The target is a DUF1508 domain-containing protein from Archaea.

Target sequence: MANYKLYRDGEITFTLQAPDNATIAIVSVKSTNSHYQAYLSDLRNHAFKKPVLIYHGQDKKLAITAAQGVARYFARSLDSNFEDKTEIEP

Starting minibinder: MSEEEIERRYEEAKRFLSKISPKNNPKVYETLILFIGFLETLLLLREKGFSKRKIREYKRSFKRMLRKRLRRKFGKKAGEFVFEFLFIDE

Modelled complex:
């Protein structure tokens, strides 16, 4: 049967979808004043009721990689067999 | 922290998480998700070839954010205890 899917939706966004293609969570990076912030948004409130800051710093690649790492674990916590498509660059 | 130590802490944290209900222990569940995500990110940073200096920067940034979050969620004393517990082997 189909699994949860995690994919990179653009340079700075990681989207987790259920098997029916519903969006479950988004991890994204935003830029403010030469800094980058990575946020996890748990849209179905599996663990977090509000967006969670997971990285704040000056290194864009670090922010994106931190977003990927959290997204992969969050996906795995919901479906140990999730399909990880985040190595595909947009 | 060596890759083997990260993997050991990762597996230990996952076993602990499997015993925690998000409905009964939401603050602990949230904290474990973030901590395990941090460990997975450390592994990913190494896999992608980030320098030790960049990994140390990420670790410092995450610990700062998590410490502040724990103090807010659990209160000053309990939050510090949880933070020290998570990083006792560092």
């Amino acid at each position: 049967m189909a699994n949860y899917k995690l994919y990179r939706d653009g340079e700075i966004t990681f989207t987790l979808q259920a098997p029916d293609n519903a969006t479950i969570a988004i991890v994204s990076v935003k830029s403010t004043n030469s800094h980058y912030q990575a946020y996890l948004s748990d849209l179905r409130n599996h663990a977090f009721k509000k967006p969670v800051l997971i990285y704040h710093g000056q290194d864009k690649k670090l922010a994106i990689t931190a977003a990927q790492g959290v997204a992969r674990y969050f996906a795995r916590s919901l479906d140990s067999n999730f399909e990880d498509k985040t190595e595909i660059e947009p | 922290m060596s890759e083997e130590e990260i993997e050991r802490r990762y597996e230990e944290a996952k076993r602990f998480l499997s015993k925690i209900s998000p409905k009964n222990n939401p603050k602990v569940y949230e904290t474990l998700i973030l901590f395990i995500g941090f460990l997975e990110t450390l592994l990913l940073l190494r896999e992608k070839g980030f320098s030790k200096r960049k990994i140390r920067e990420y670790k410092r940034s995450f610990k700062r954010m998590l410490r502040k979050r724990l103090r807010r969620k659990f209160g000053k004393k309990a939050g510090e205890f949880v933070f020290e517990f998570l990083f006792i082997d560092e």

Every structure and shift in binding described here came from computation, not measurement.

## Design 1: I36L

We begin in the binder's second helix, where I36L replaced an isoleucine resting against target Tyr73. This variant was predicted to bind better and became the incumbent, the design to build on and beat. Leucine kept the Tyr73 contact, while binder Glu40 gained packing against target Gly69 and Arg72. Perhaps moving the side chain's branch point let the helix settle closer.

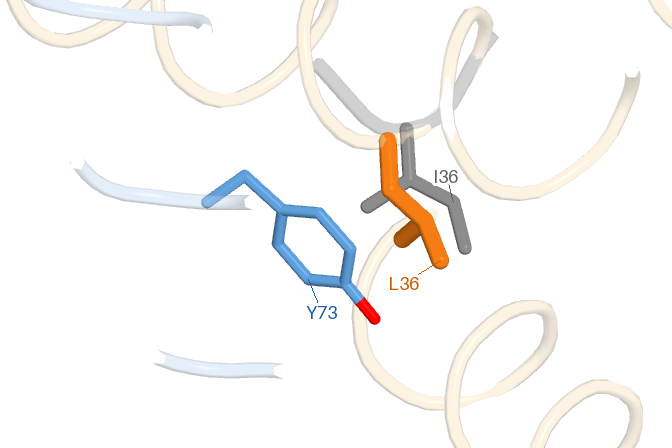
I36L beside target Tyr73, with the old side chain gray, the new one orange and the target blue. These views use one predicted model apiece and draw its polar contacts as dashes; the description keeps to bonds found in a majority of the models.

## Design 2: L44I

Binder Leu44 lay against target Thr65 and Gln68. Introducing L44I sharply decreased the predicted affinity. Isoleucine kept both partners, but binder Lys48 and Phe50 lost contact with Thr65, suggesting that branching near the backbone disturbed the surrounding fit.

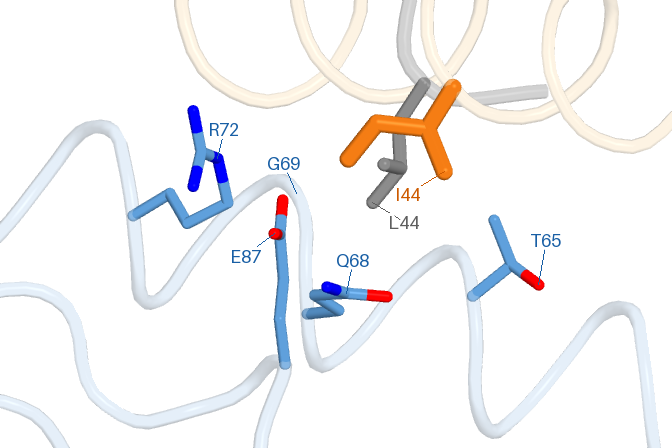
L44I with target Thr65, Gln68 and Arg72.

## Design 3: L17Q+T41S

Binder Leu17 touched target Tyr73, and binder Thr41 touched target Ala66. The modelled effect of L17Q+T41S was to improve binding, making this the incumbent. Gln17 hydrogen-bonded to Tyr73, and Ser41 to the target backbone at Ala66 and Val70. Either polar addition might explain the gain.

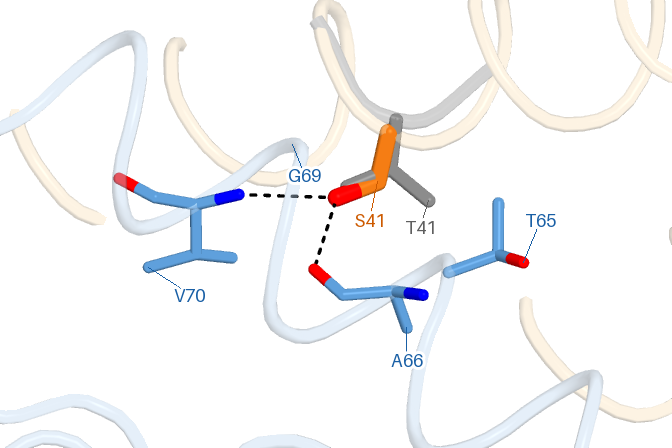
T41S with target Ala66 and Val70.

## Design 4: L45M

Binder Leu45 sat against target Leu62 and Thr65. L45M was a wash in the prediction and was not kept. Methionine also reached target Ala66, but binder Ser41 stopped packing there, so one contact may simply have replaced another.

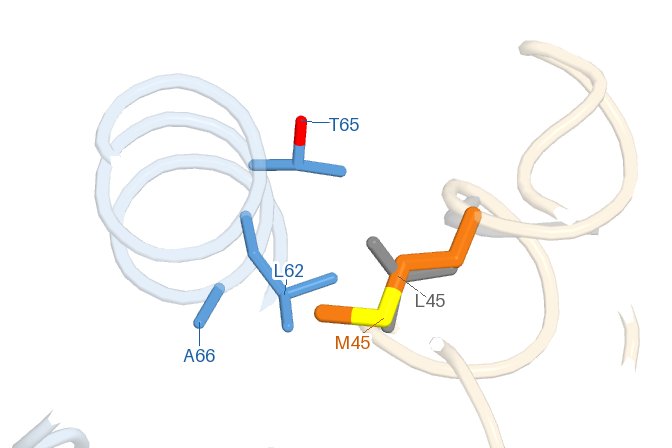
L45M with target Leu62, Thr65 and Ala66.

## Design 5: Y10Q+F62L+M65E

In the binder's first helix, Tyr10 touched target Tyr73 and hydrogen-bonded to Arg76. In its third, Phe62 grazed target Ile54, and Met65 met target Leu53. Together, the changes were expected to leave the binder holding far less tightly. Gln10 and Leu62 found no stable partners, although Glu65 still met Leu53. Losing the aromatic rings may have hurt, but the effects cannot be separated.

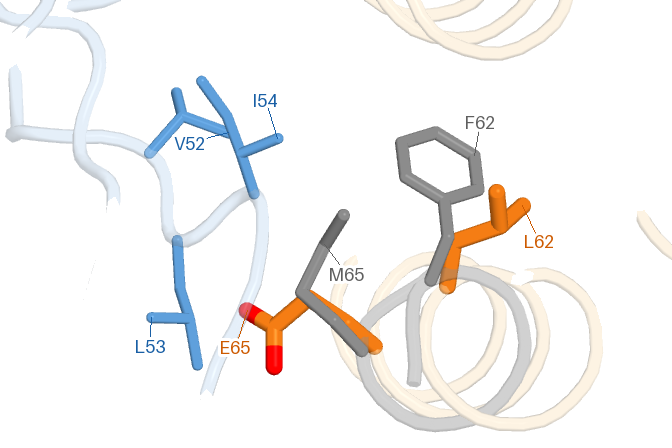
M65E and F62L with target Val52, Leu53 and Ile54.

## Design 6: Y10D+E30M+F50I

This design changed binder Tyr10 again, along with Glu30, which touched target Phe48, and the loop residue Phe50, which covered target Lys61, Leu62 and Thr65. Afterward, the computed affinity was lower. Met30 added target Ala47, but Ile50 lost Thr65, and Asp10 only brushed target Tyr73 and Arg76. The smaller side chains at 10 and 50 plausibly lacked reach.

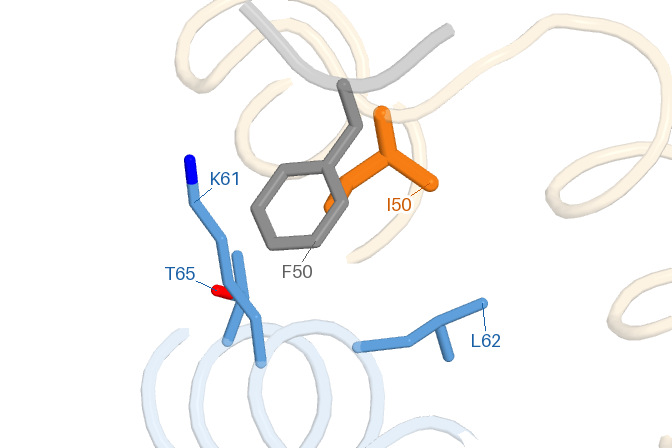
F50I with target Lys61, Leu62 and Thr65.

## Design 7: Y10F+L44S+R69I

Here binder Tyr10 lost its hydroxyl, while changes at Leu44 and Arg69 replaced side chains touching target Thr65 and Gln68, and Phe48, respectively. The variant was predicted to bind far worse. Phe10 kept target Tyr73 without the bond to Arg76, Ser44 made only glancing contact, and Ile69 made nothing lasting. Lost packing and hydrogen bonding could both have contributed.

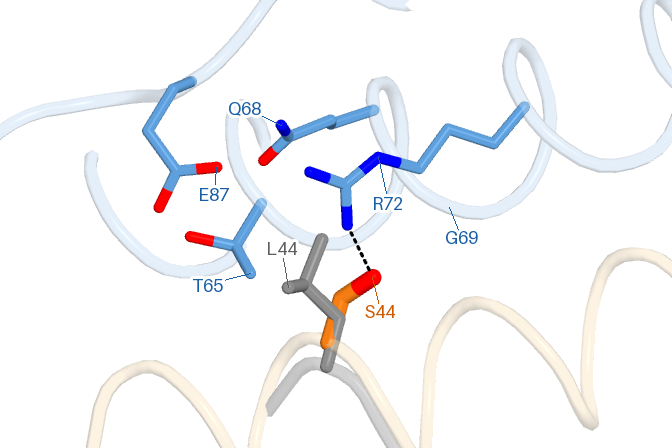
L44S with target Thr65, Gly69 and Arg72.

## Design 8: E30Q

Binder Glu30 leaned on target Phe48. Introducing E30Q left the modelled affinity about unchanged, and the incumbent stayed. Glutamine, whose amide can donate hydrogen bonds, kept Phe48 and bonded to the backbone of target Ala47. Binder Ser61 lost its packing with target Tyr55, possibly offsetting that gain.

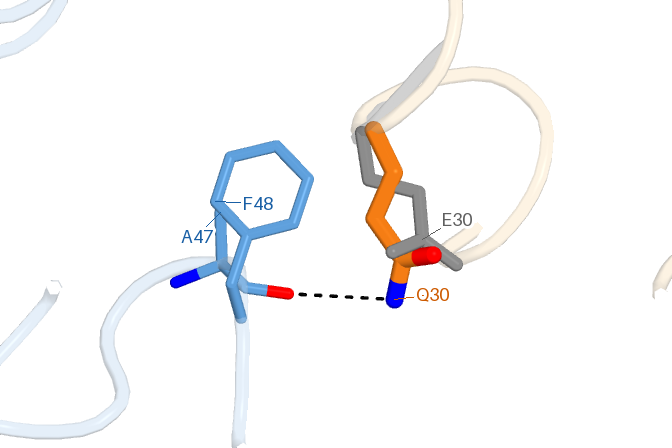
E30Q with target Ala47 and Phe48.

## Design 9: E40D+L44Y

Binder Glu40 formed salt bridges with target Arg72 and Arg76, a helical turn from where Leu44 met target Thr65 and Gln68. What E40D+L44Y did to predicted binding was reduce it greatly. Tyr44 hydrogen-bonded to target Gln68 and Glu87, yet Asp40 bridged only Arg76, and binder Ser41 lost target Ala66. Aspartate was probably too short for both arginines, and tyrosine may have crowded the helix.

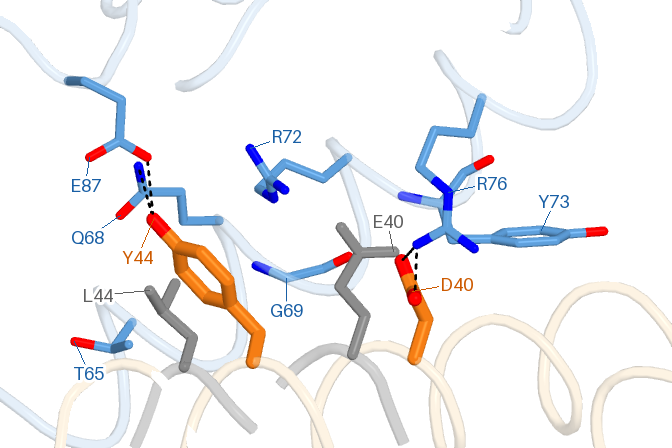
L44Y and E40D with target Gln68, Arg72, Arg76 and Glu87.

## Design 10: E30Q+S41T+S61A

Binder Glu30 touched target Phe48, while the two serines hydrogen-bonded to the target backbone, Ser41 at Ala66 and Val70, and Ser61 at His56. The combination was a predicted improvement and became the incumbent.

Gln30 bonded to the backbone of target Ala47, the restored Thr41 nestled against target Thr65 and Ala66, and Ala61 hardly engaged. Binder Met65 regained target Ile54 and Tyr55. Since E30Q alone had been neutral, the serine replacements probably mattered, perhaps by trading hydrogen bonds for better packing.

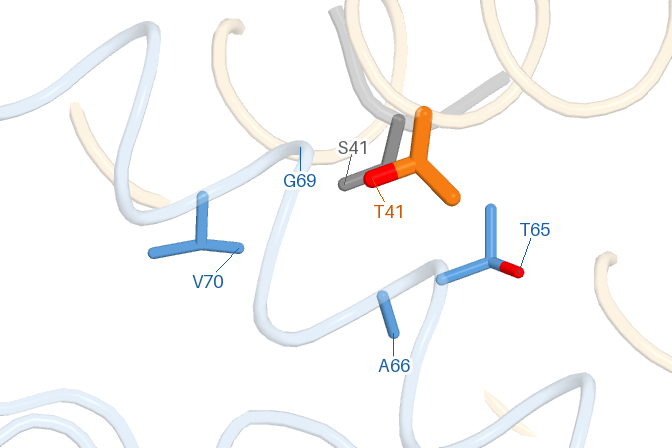
S41T with target Thr65, Ala66 and Val70.

## Design 11: G37M+E40S+F50W

Binder Gly37 skimmed target Gly69, Val70 and Tyr73; binder Glu40 paired with both arginines; and binder Phe50 covered target Lys61 and Leu62. By the prediction, these changes left the binder holding less tightly. Met37 reached target Leu40, Val70 and Tyr73, and Trp50 kept the old partners. Ser40 bonded to the Gly69 backbone, but losing the salt bridges likely outweighed these additions.

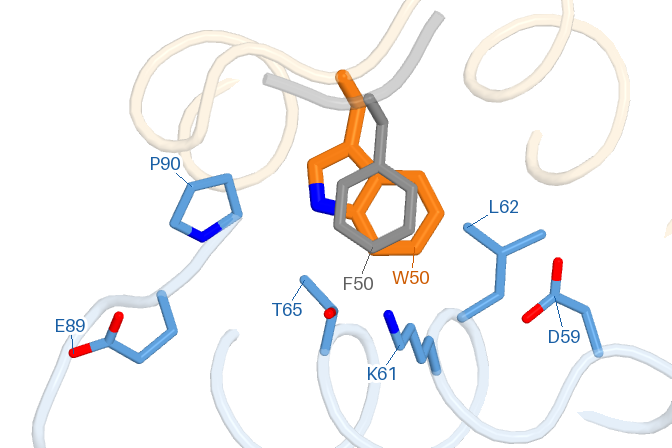
F50W with target Lys61 and Leu62.

## Design 12: Y29D

Binder Tyr29 rested on a target loop at His46 and Ala47. After Y29D, the computed affinity was lower. Aspartate had no steady partner, and binder Tyr10 lost its bond to target Arg76. A short, charged side chain apparently could not replace the ring's broad surface.

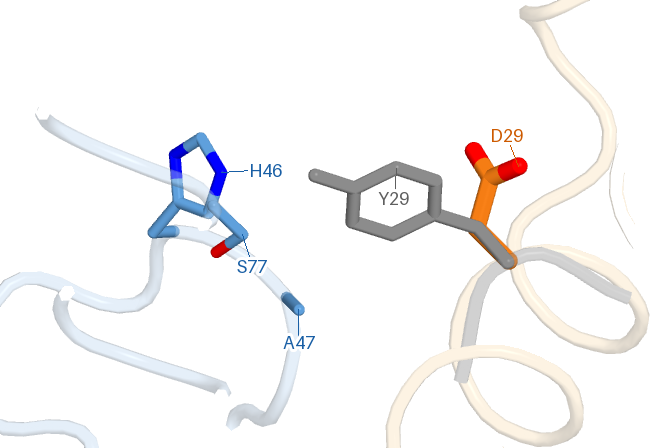
Y29D with target His46, Ala47 and Ser77.

## Design 13: Q17L+Q30M

Binder Gln17 and Gln30 hydrogen-bonded to target Tyr73 and the Ala47 backbone, respectively. The Q17L+Q30M variant was expected to bind worse. Leu17 scarcely reached Tyr73, and Met30 lay against target Phe48 and Val52, while binder Ile33 and Leu34 lost Phe48. Both the missing hydrogen bonds and the rearranged packing were plausible costs.

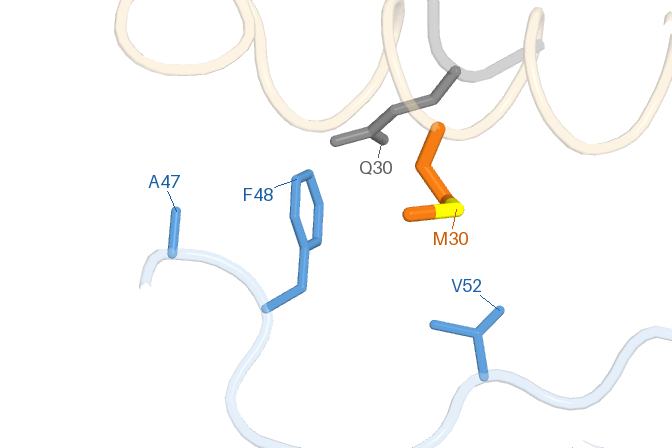
Q30M with target Ala47, Phe48 and Val52.

## Design 14: Q30Y

Q30Y replaced the binder glutamine that engaged target Ala47 and Phe48. Introducing it left predicted affinity essentially unchanged, so glutamine stayed. Tyr30 hydrogen-bonded to target Asp42 and touched Val52, while binder Tyr29 bonded to target Arg44. These gains may have balanced the contacts lost at Ala47 and Phe48.

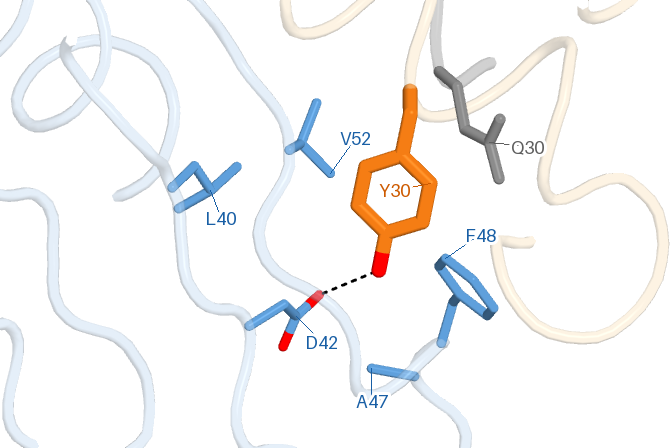
Q30Y with target Asp42, Ala47, Phe48 and Val52.

## Design 15: Y29T+L36W

Binder Tyr29 met target His46 and Ala47, and binder Leu36 met target Tyr73. The computed effect of Y29T+L36W was to reduce binding. Thr29 made no lasting contact. Trp36 kept Tyr73, but binder Tyr10 lost both that residue and target Arg76. Removing Tyr29 could explain the result, though tryptophan's bulk may also have interfered.

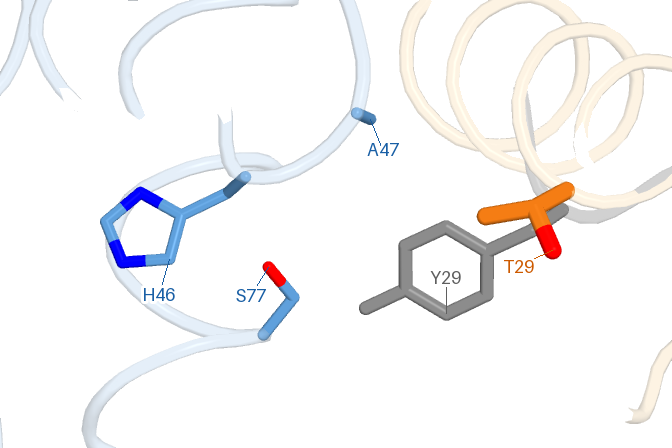
Y29T with target His46, Ala47 and Ser77.

## Design 16: K54Q+M65E

Binder Lys54 formed a salt bridge with target Asp59, and binder Met65 lay along the target strand from Leu53 to Tyr55. K54Q+M65E was predicted to be a wash and was set aside. Gln54 hydrogen-bonded to Asp59, and Glu65 kept only Leu53. New packing elsewhere, including binder Arg69 against target Phe48, may have compensated.

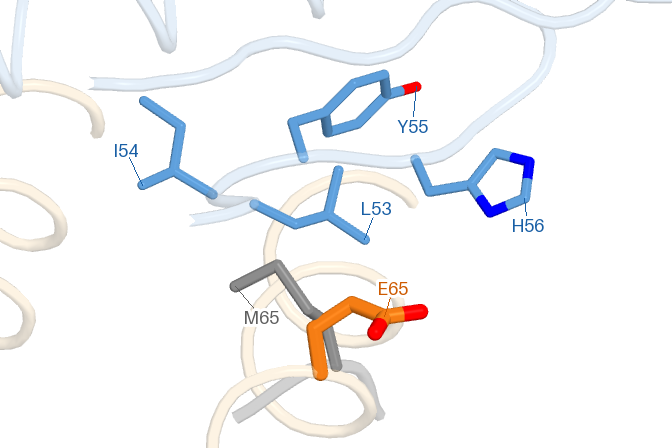
M65E with target Leu53, Ile54 and Tyr55.

## Design 17: Y10I+L36M+L44N

Binder Tyr10 and Leu36 shared target Tyr73, while binder Leu44 touched target Thr65, Gln68 and Arg72. In the model, these changes left the binder holding far less tightly. Ile10 and Met36 kept Tyr73, but position 10 lost its bond to target Arg76. Asn44 hydrogen-bonded to Arg72, which lost its salt bridge with binder Glu40. That was probably a poor exchange, though no change was isolated.

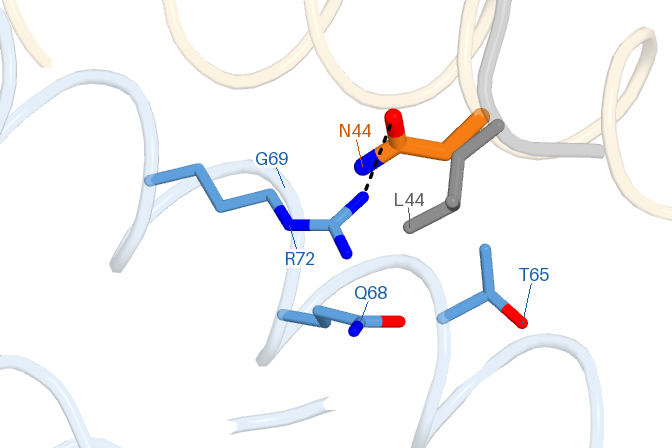
L44N with target Thr65, Gln68 and Arg72.

## What the predictions favor

The best overall was design 10, with far better predicted binding than the start. It carried L17Q+E30Q+I36L+S61A, position 41 having returned to threonine.

Final sequence: MSEEEIERRYEEAKRFQSKISPKNNPKVYQTLILFLGFLETLLLLREKGFSKRKIREYKRAFKRMLRKRLRRKFGKKAGEFVFEFLFIDE

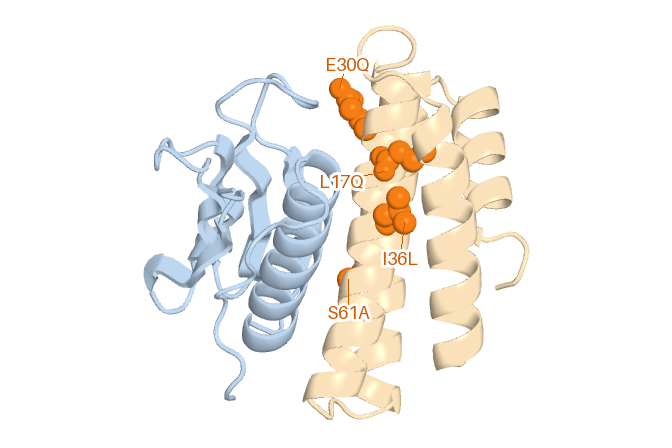
The final complex, with the target pale blue, the binder pale orange and side chains differing from the start as orange spheres.

The binder's second helix carried most of the modelled interface. There the predictions favor glutamate at 40, long enough to bridge target Arg72 and Arg76, and leucine at 36 and 44. Every design replacing Leu44 fared far worse, even with isoleucine as the only change.

Around that core, they favor binder Tyr29 against target His46 and Ala47. Evidence from combined changes also supports binder Tyr10 for target Tyr73 and Arg76, a glutamine at 17 to hydrogen-bond with Tyr73, and threonine at 41 together with alanine at 61. Binder positions 30, 45, 54 and 65 tolerated some substitution.

The predictions argue against shortening Glu40, reshaping Leu44 or giving up the tyrosines at 10 and 29, even in return for new contacts elsewhere.